# Substitutions in a minibinder against a TIGR03757 family protein

The target is a TIGR03757 family integrating conjugative element protein from Pasteurellaceae.

Target sequence: MQAKTSFYIAPLLLFSVVASANPANQLADIKVKVFTSQTYPIQQSHLADVVYHLDSVEKLEESFLPNLSTDPTQAEQQVRQVMKTTEWKQFETKLKIAYQGVIEGWKQGVMKIPAVVFETSNPAYSSVIYGETDVGKAIVLYRDDLLKRGNFQ

Starting binder sequence: DEKKEALKEIAEAIEKILEFLEEEEDEDEEIDVEFAGRRFRLTKGNATLFLFFLSRIYIKLFR

Predicted starting complex, target first:
């Protein structure tokens, strides 16, 4: 049974666009941000400005602290000892990067994954596409949606 | 709704803890974090463990 991926376009178009507007000029500052997990491999990921893996923190913890105790007092002591090592700064940096996706996802209103967010300086052209794993296809869907709204000028 | 509120609580807790962990001054320093109607007073070690807990709750909201 193939999992059927439905994608949803959540348009933020609150701006009435006259057909004389040039969408390409207004699209020059678009940031393409992908929110995903290992469950949803991303195709054409090079077309995105950033790809966030929201499950990366759990893997980072398991790789760095594989023998973490189930006893809370011992676990805290294990973390404190690791915090004294020279490797801790690298782990802390990686942890911050991993959680940037979670924080950014919340700030952008991401409620599902996979998600491709189109962020612009003009909120009227910002949107999110859910359920699409191919960034190139997501870009086409985004452009088509914007042009369809502008076609009725 | 309940999912949107949960995502907000998790993200706010995470952001606050990450700022605390970036401070390099006093390892005995503690921070207060509110989550799920409770207040937690955390050392840097406990705050790190709390981040791991939050990550497991967070990803479950997308399953």
């Amino acid at each position: 049974m193939q999992a059927k991926t439905s994608f949803y376009i959540a348009p933020l178009l609150l701006f009435s666009v006259v057909a004389s507007a040039n969408p390409a000029n207004q699209l020059a500052d678009i940031k393409v941000k992908v929110f995903t997990s290992q469950t949803y491999p991303i195709q054409q990921s090079h077309l995105a400005d950033v790809v966030y893996h929201l499950d990366s923190v759990e893997k980072l913890e398991e790789s760095f602290l594989p023998n973490l105790s189930t006893d809370p007092t011992q676990a805290e002591q294990q973390v404190r000892q690791v915090m004294k090592t020279t490797e801790w700064k690298q782990f802390e940096t990686k942890l911050k990067i991993a959680y940037q996706g979670v924080i950014e996802g919340w700030k952008q209103g991401v409620m599902k994954i996979p998600a491709v967010v189109f962020e612009t300086s003009n909120p009227a052209y910002s949107s999110v596409i859910y359920g699409e794993t191919d960034v190139g296809k997501a870009i086409v869907l985004y452009r088509d949606d914007l042009l369809k709204r502008g076609n009725f000028q | 709704d309940e999912k949107k509120e949960a995502l907000k609580e998790i993200a706010e807790a995470i952001e606050k803890i990450l700022e605390f962990l970036e401070e390099e001054e006093d390892e005995d320093e503690e921070i207060d974090v509110e989550f799920a109607g409770r207040r937690f007073r955390l050392t840097k070690g406990n705050a790190t463990l709390f981040l791991f807990f939050l990550s497991r709750i967070y990803i479950k909201l997308f399953r």

All structures and binding effects described here come from computer prediction, not from laboratory tests.

## The binder's two helices

How is I14R predicted to change binding relative to the reference, the best design so far (here the starting binder)?

It erodes predicted binding severely. I14, in helix 1, packs against the target's Y99 and I103, whereas the mutant cannot be placed reliably on the target. A long, charged arginine probably suits this nonpolar patch badly.

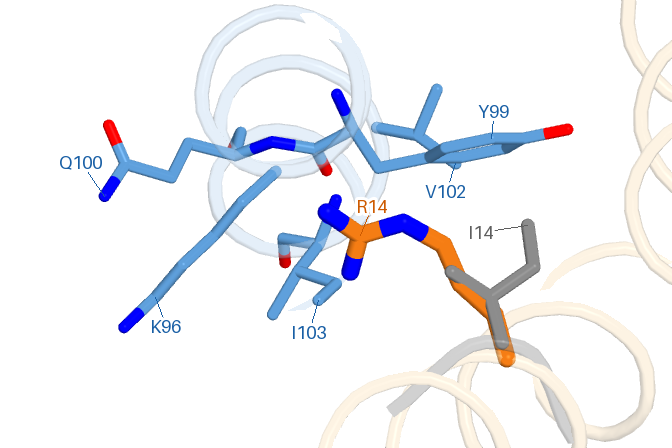
I14R laid onto the reference's pose near target Y99 and I103, with the old side chain gray, the new one orange and target residues blue. Dashes in these pictures mark polar contacts in a single prediction; the description keeps to bonds found in a majority of the models.

Might the L18E/L49E mutant be expected to bind the target more poorly?

Yes, much poorer binding is expected. L18 in helix 1 rests on target Y99, and L49 in helix 2 lies among target L68, A75, E76 and V79. With the glutamates, no dependable binding arrangement emerges. Burying negative charge is a likely cause, though neither substitution can be blamed individually.

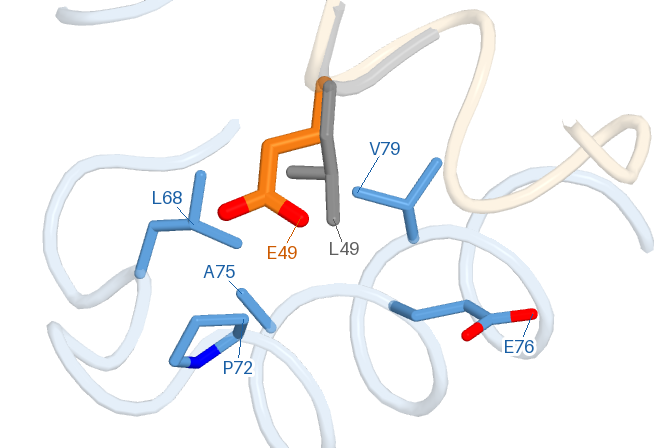
L49E beside target L68, A75, E76 and V79.

Would K8R/F52M be a stronger or a weaker candidate for binding?

Weaker, the model suggests. K8 in helix 1 leans on target W106, and F52 in helix 2 meets target E61, L65 and F91. The mutant's position is uncertain. Flexible methionine may replace a flat ring poorly, but the arginine could also contribute.

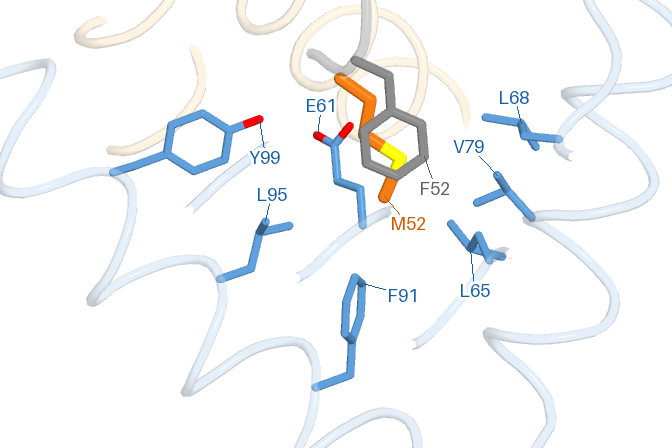
F52M near target E61, L65 and F91.

## The binder's acidic loop

Would E24Q outcompete the reference for the target?

Plausibly not; they are predicted to be evenly matched. E24 forms a salt bridge with target K89, while neutral glutamine holds no lasting contact. The bridge from binder D28 to target R80 also disappears, and binder F62 gains contact with target V110. These loop charge pairs seem to contribute little.

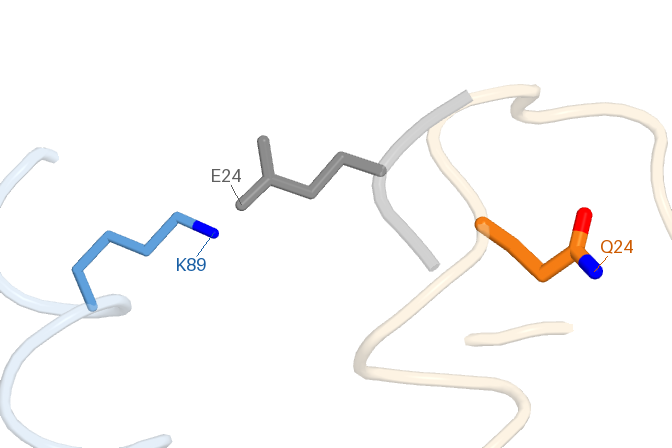
E24Q with target K89.

What does E27Q do to modelled binding?

It leaves modelled binding about as it is. E27 only grazes target R80 and K84, and glutamine brushes the same residues and M83. A charge so loosely engaged is apparently dispensable.

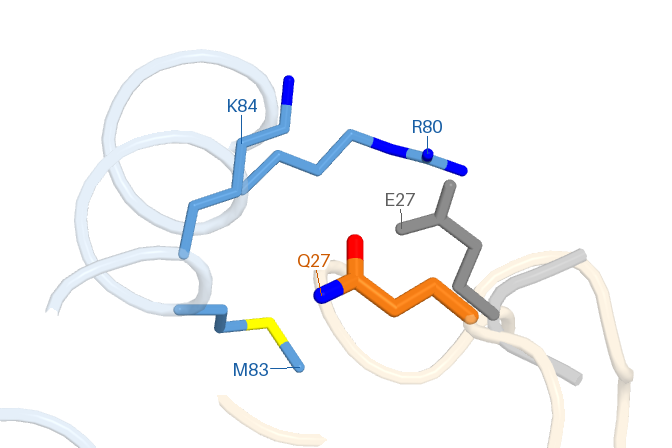
E27Q near target R80, M83 and K84.

## Contacts with the target's aromatic residues

Should we expect poorer binding from A11N/F52H?

Yes, far poorer binding is expected. A11 in helix 1 sits against target W106, and F52 against target E61, L65 and F91. The mutant yields no trustworthy complex. Both substitutions bring polar groups to largely nonpolar surfaces, which may explain the loss, although their effects cannot be separated.

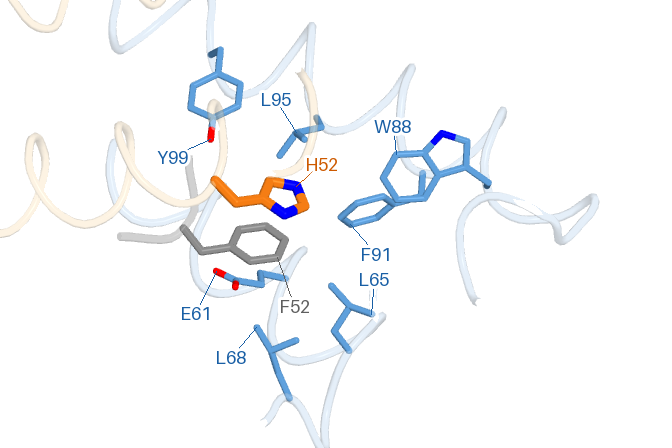
F52H among target E61, L65, L68 and F91.

Is K44R/F52L a stronger or a weaker candidate?

Weaker, by prediction. K44 in helix 2 packs on target M83, which arginine hardly reaches. Leucine at 52 keeps target E61 but loses L65 and F91. Binder S55 gains a hydrogen bond to target Y99, while the salt bridges from binder E22 and D28 to target K96 and R80 vanish. Leucine may be too small here, but it is not tested alone.

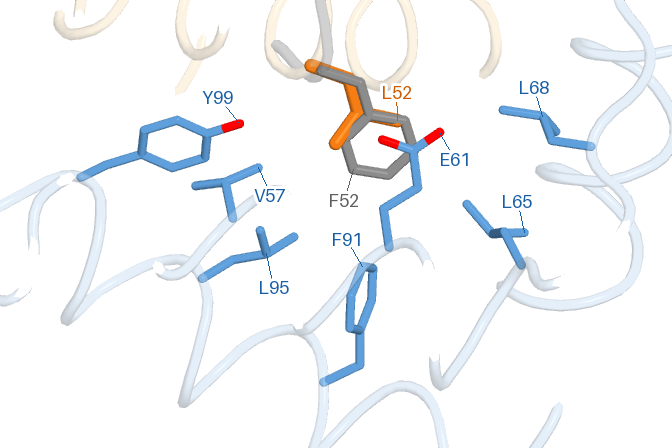
L52 of the F52L substitution near target E61, L65 and F91.

Would L18I beat the reference in competition for the target?

Probably not; the predictions are comparable. Isoleucine packs on target Y99 just as leucine does, and binder F52 additionally reaches target L68. Either nonpolar shape seems to serve at this position.

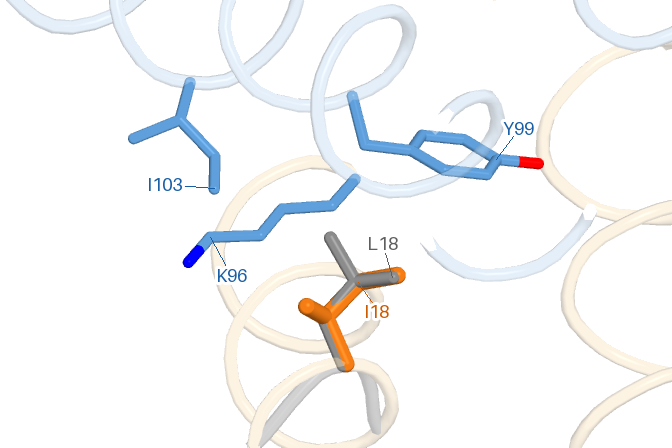
L18I beside target Y99.

How does F52P affect predicted binding?

It sharply reduces predicted binding. The phenylalanine's packing on target E61, L65 and F91 gives way to a complex that cannot be modelled with confidence. Proline removes the large ring and lacks the backbone NH that a helix needs, so both packing and helix 2 itself may suffer.

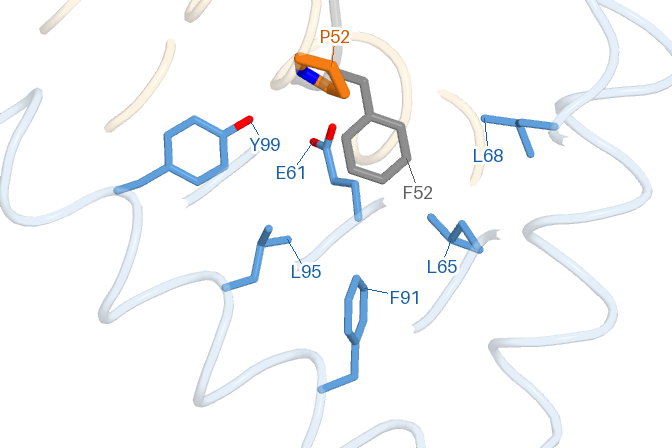
F52P near target E61, L65 and F91.

## Packing along both helices

Might G45A be expected to bind more poorly?

No; it is predicted to bind better, and it becomes the reference. G45 in helix 2 only skims target E76, V79, R80 and M83, whereas alanine packs against V79. Binder N46 replaces T43 as the hydrogen-bond partner of target E76, F52 reaches target L68, and R56 stops packing on target E58. The added methyl group probably fills a small gap and steadies the helix.

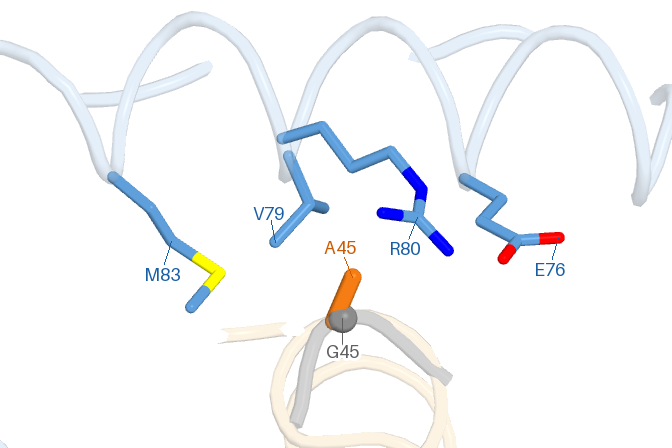
G45A beside target E76, V79, R80 and M83.

Would K8A/L49T make a stronger or a weaker candidate?

Much weaker, according to the model. Alanine at 8 still touches target W106. Threonine at 49 keeps target A75 and V79 but loses L68 and E76, and binder Y58 parts from target L54. The contacts suggest that short, polar threonine underfills the leucine's site, though K8A may share the blame.

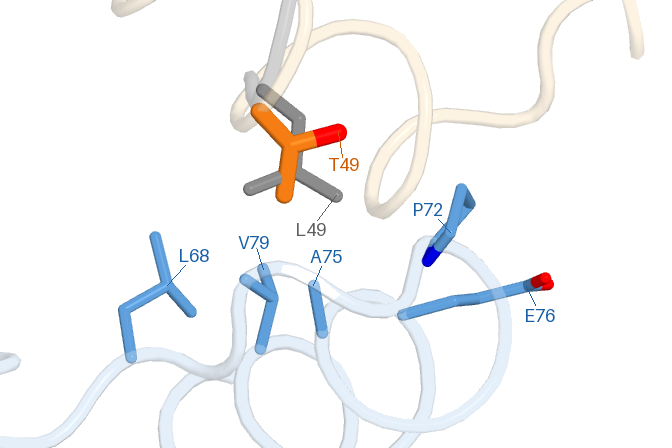
L49T among target L68, A75, E76 and V79.

Would E15L/F62I outcompete the reference?

Yes, the prediction is that it would, and both substitutions are carried forward. In helix 1, leucine takes over glutamate's packing on target I103, a more natural match for that nonpolar side chain. At the end of helix 2, isoleucine keeps phenylalanine's contacts with target L54, M111, K112 and I113, and a backbone-to-backbone hydrogen bond with I113 appears. Either substitution, or both, could account for the gain.

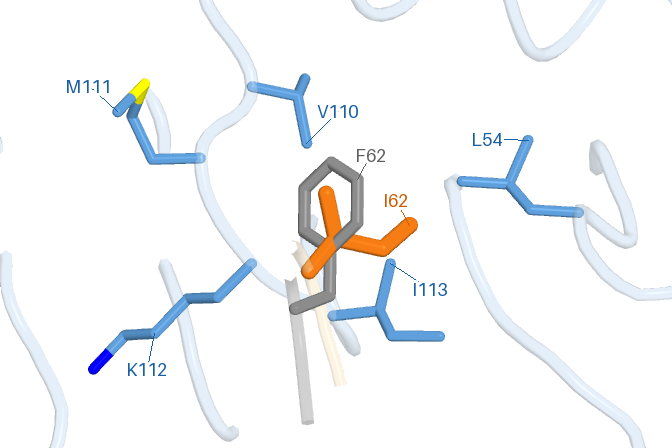
F62I with target L54, M111, K112 and I113.

What effect is A11V computed to have on binding?

It boosts computed binding, and the mutant becomes the reference. Valine packs on target W106 as alanine does, but offers the ring more nonpolar surface. Binder K4 and L7 now also reach W106, and L51 reaches target L95, although I14 leaves target I103. Closer packing around the tryptophan is a plausible explanation.

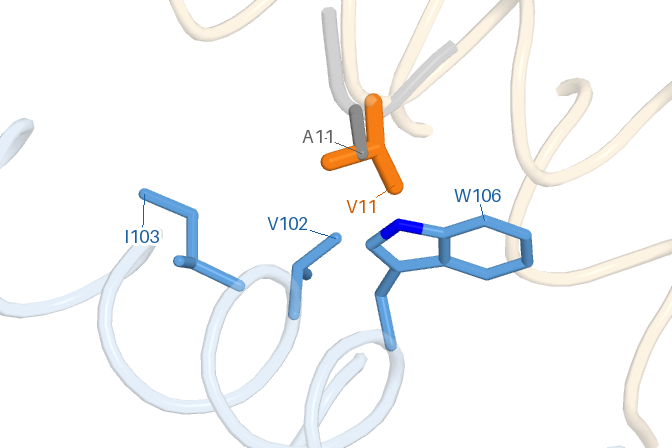
A11V beside target V102, I103 and W106.

Is L51V likely to bind the target more poorly?

Yes, poorer binding is predicted. L51 in helix 2 packs on target L95 and Y99, and its backbone hydrogen-bonds to Y99. Valine retains the Y99 interactions but falls short of L95. Nearby contacts reshuffle: binder L18, T48 and F52 gain target L95, F91 and V57 respectively, while L49 loses target E76 and F52 loses target L68. Leucine's longer reach and greater helix preference probably matter.

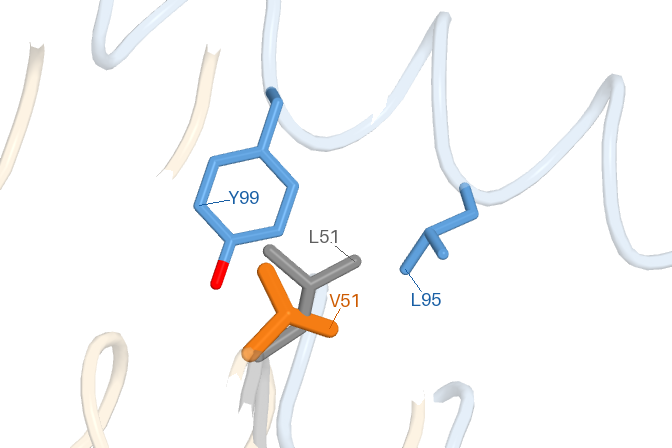
L51V with target L95 and Y99.

## The loop and the flanks of the helices

Would D28E be a stronger or a weaker candidate?

Neither; it is predicted to be about equivalent, so D28 stays. The longer glutamate preserves the loop's salt bridge to target R80, while binder R56 loses its packing and salt bridge with target E58. The loop seems to accommodate either acid.

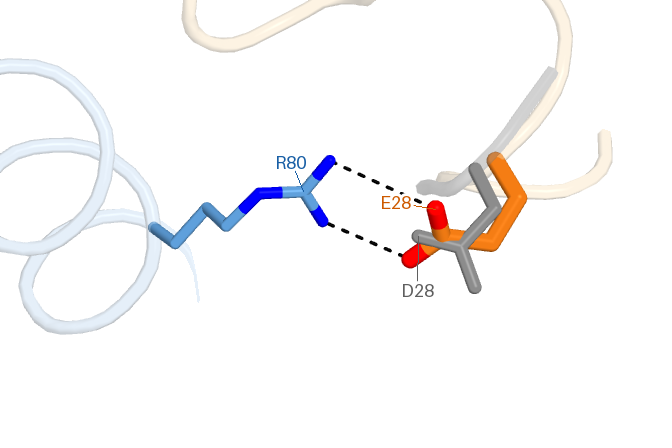
D28E with target R80.

Would T48V win out over the reference?

Probably not; they look evenly matched in the model, and T48 remains. Threonine and valine have nearly the same shape, and both pack from helix 2 onto target V79 and W88. Binder T43 regains its hydrogen bond to target E76. The hydroxyl at 48 appears to be neither needed nor costly.

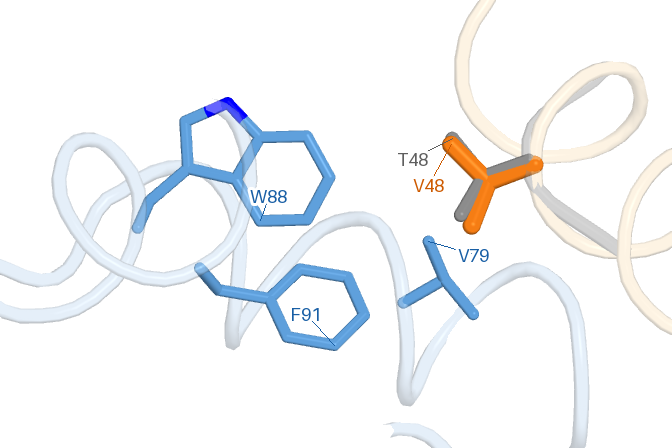
T48V near target V79, W88 and F91.

How does L15I alter predicted binding?

It leaves predicted binding essentially unchanged, so L15 is kept. Both residues pack on target I103, which binder V11 also touches in the mutant. This site apparently accepts either branching pattern.

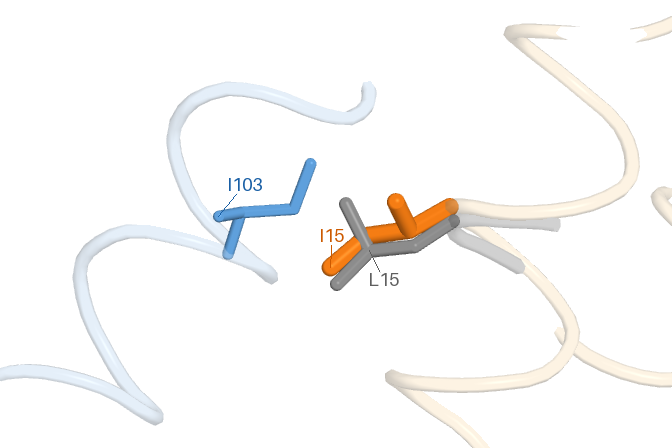
L15I beside target I103.

Might S55A be expected to weaken binding?

No; binding is expected to be similar, and S55 is retained. Serine and alanine, in helix 2, both pack on target V57. The serine hydroxyl seems to add little.

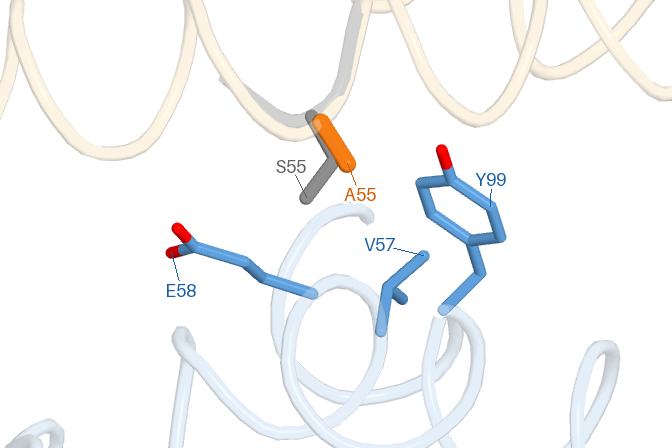
S55A near target V57, E58 and Y99.

## The whole interface

The best design overall carries A11V/E15L/G45A/F62I. It is predicted to bind far better than the starting binder, through a confidently modelled interface.

Final binder sequence: DEKKEALKEIVEAILKILEFLEEEEDEDEEIDVEFAGRRFRLTKANATLFLFFLSRIYIKLIR

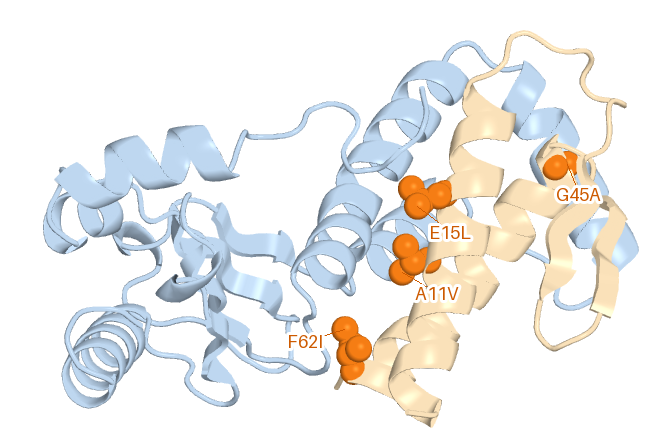
The final complex, with the target pale blue, the binder pale orange and side chains that differ from the start shown as orange spheres.

The predictions favor nonpolar side chains of well-matched size along both binder helices. In helix 1, they prefer valine over alanine at 11, against target W106. Isoleucine at 14 and either leucine or isoleucine at 15 and 18 cover target Y99 and I103.

In helix 2, they favor alanine over glycine at 45, against target V79, and leucine at 51 to reach target L95. L49 and F52, which fill the surface around target L65, L68, V79 and F91, are best kept: every mutant altering either is predicted to bind worse, although most also carry a second substitution. Isoleucine at 62, by target M111 to I113, is favored in combination with L15.

There is more freedom in the loop charges and in the hydroxyls at 48 and 55. The predictions argue against putting charged or polar groups into the nonpolar contacts, shortening the large packing residues, and placing proline within helix 2.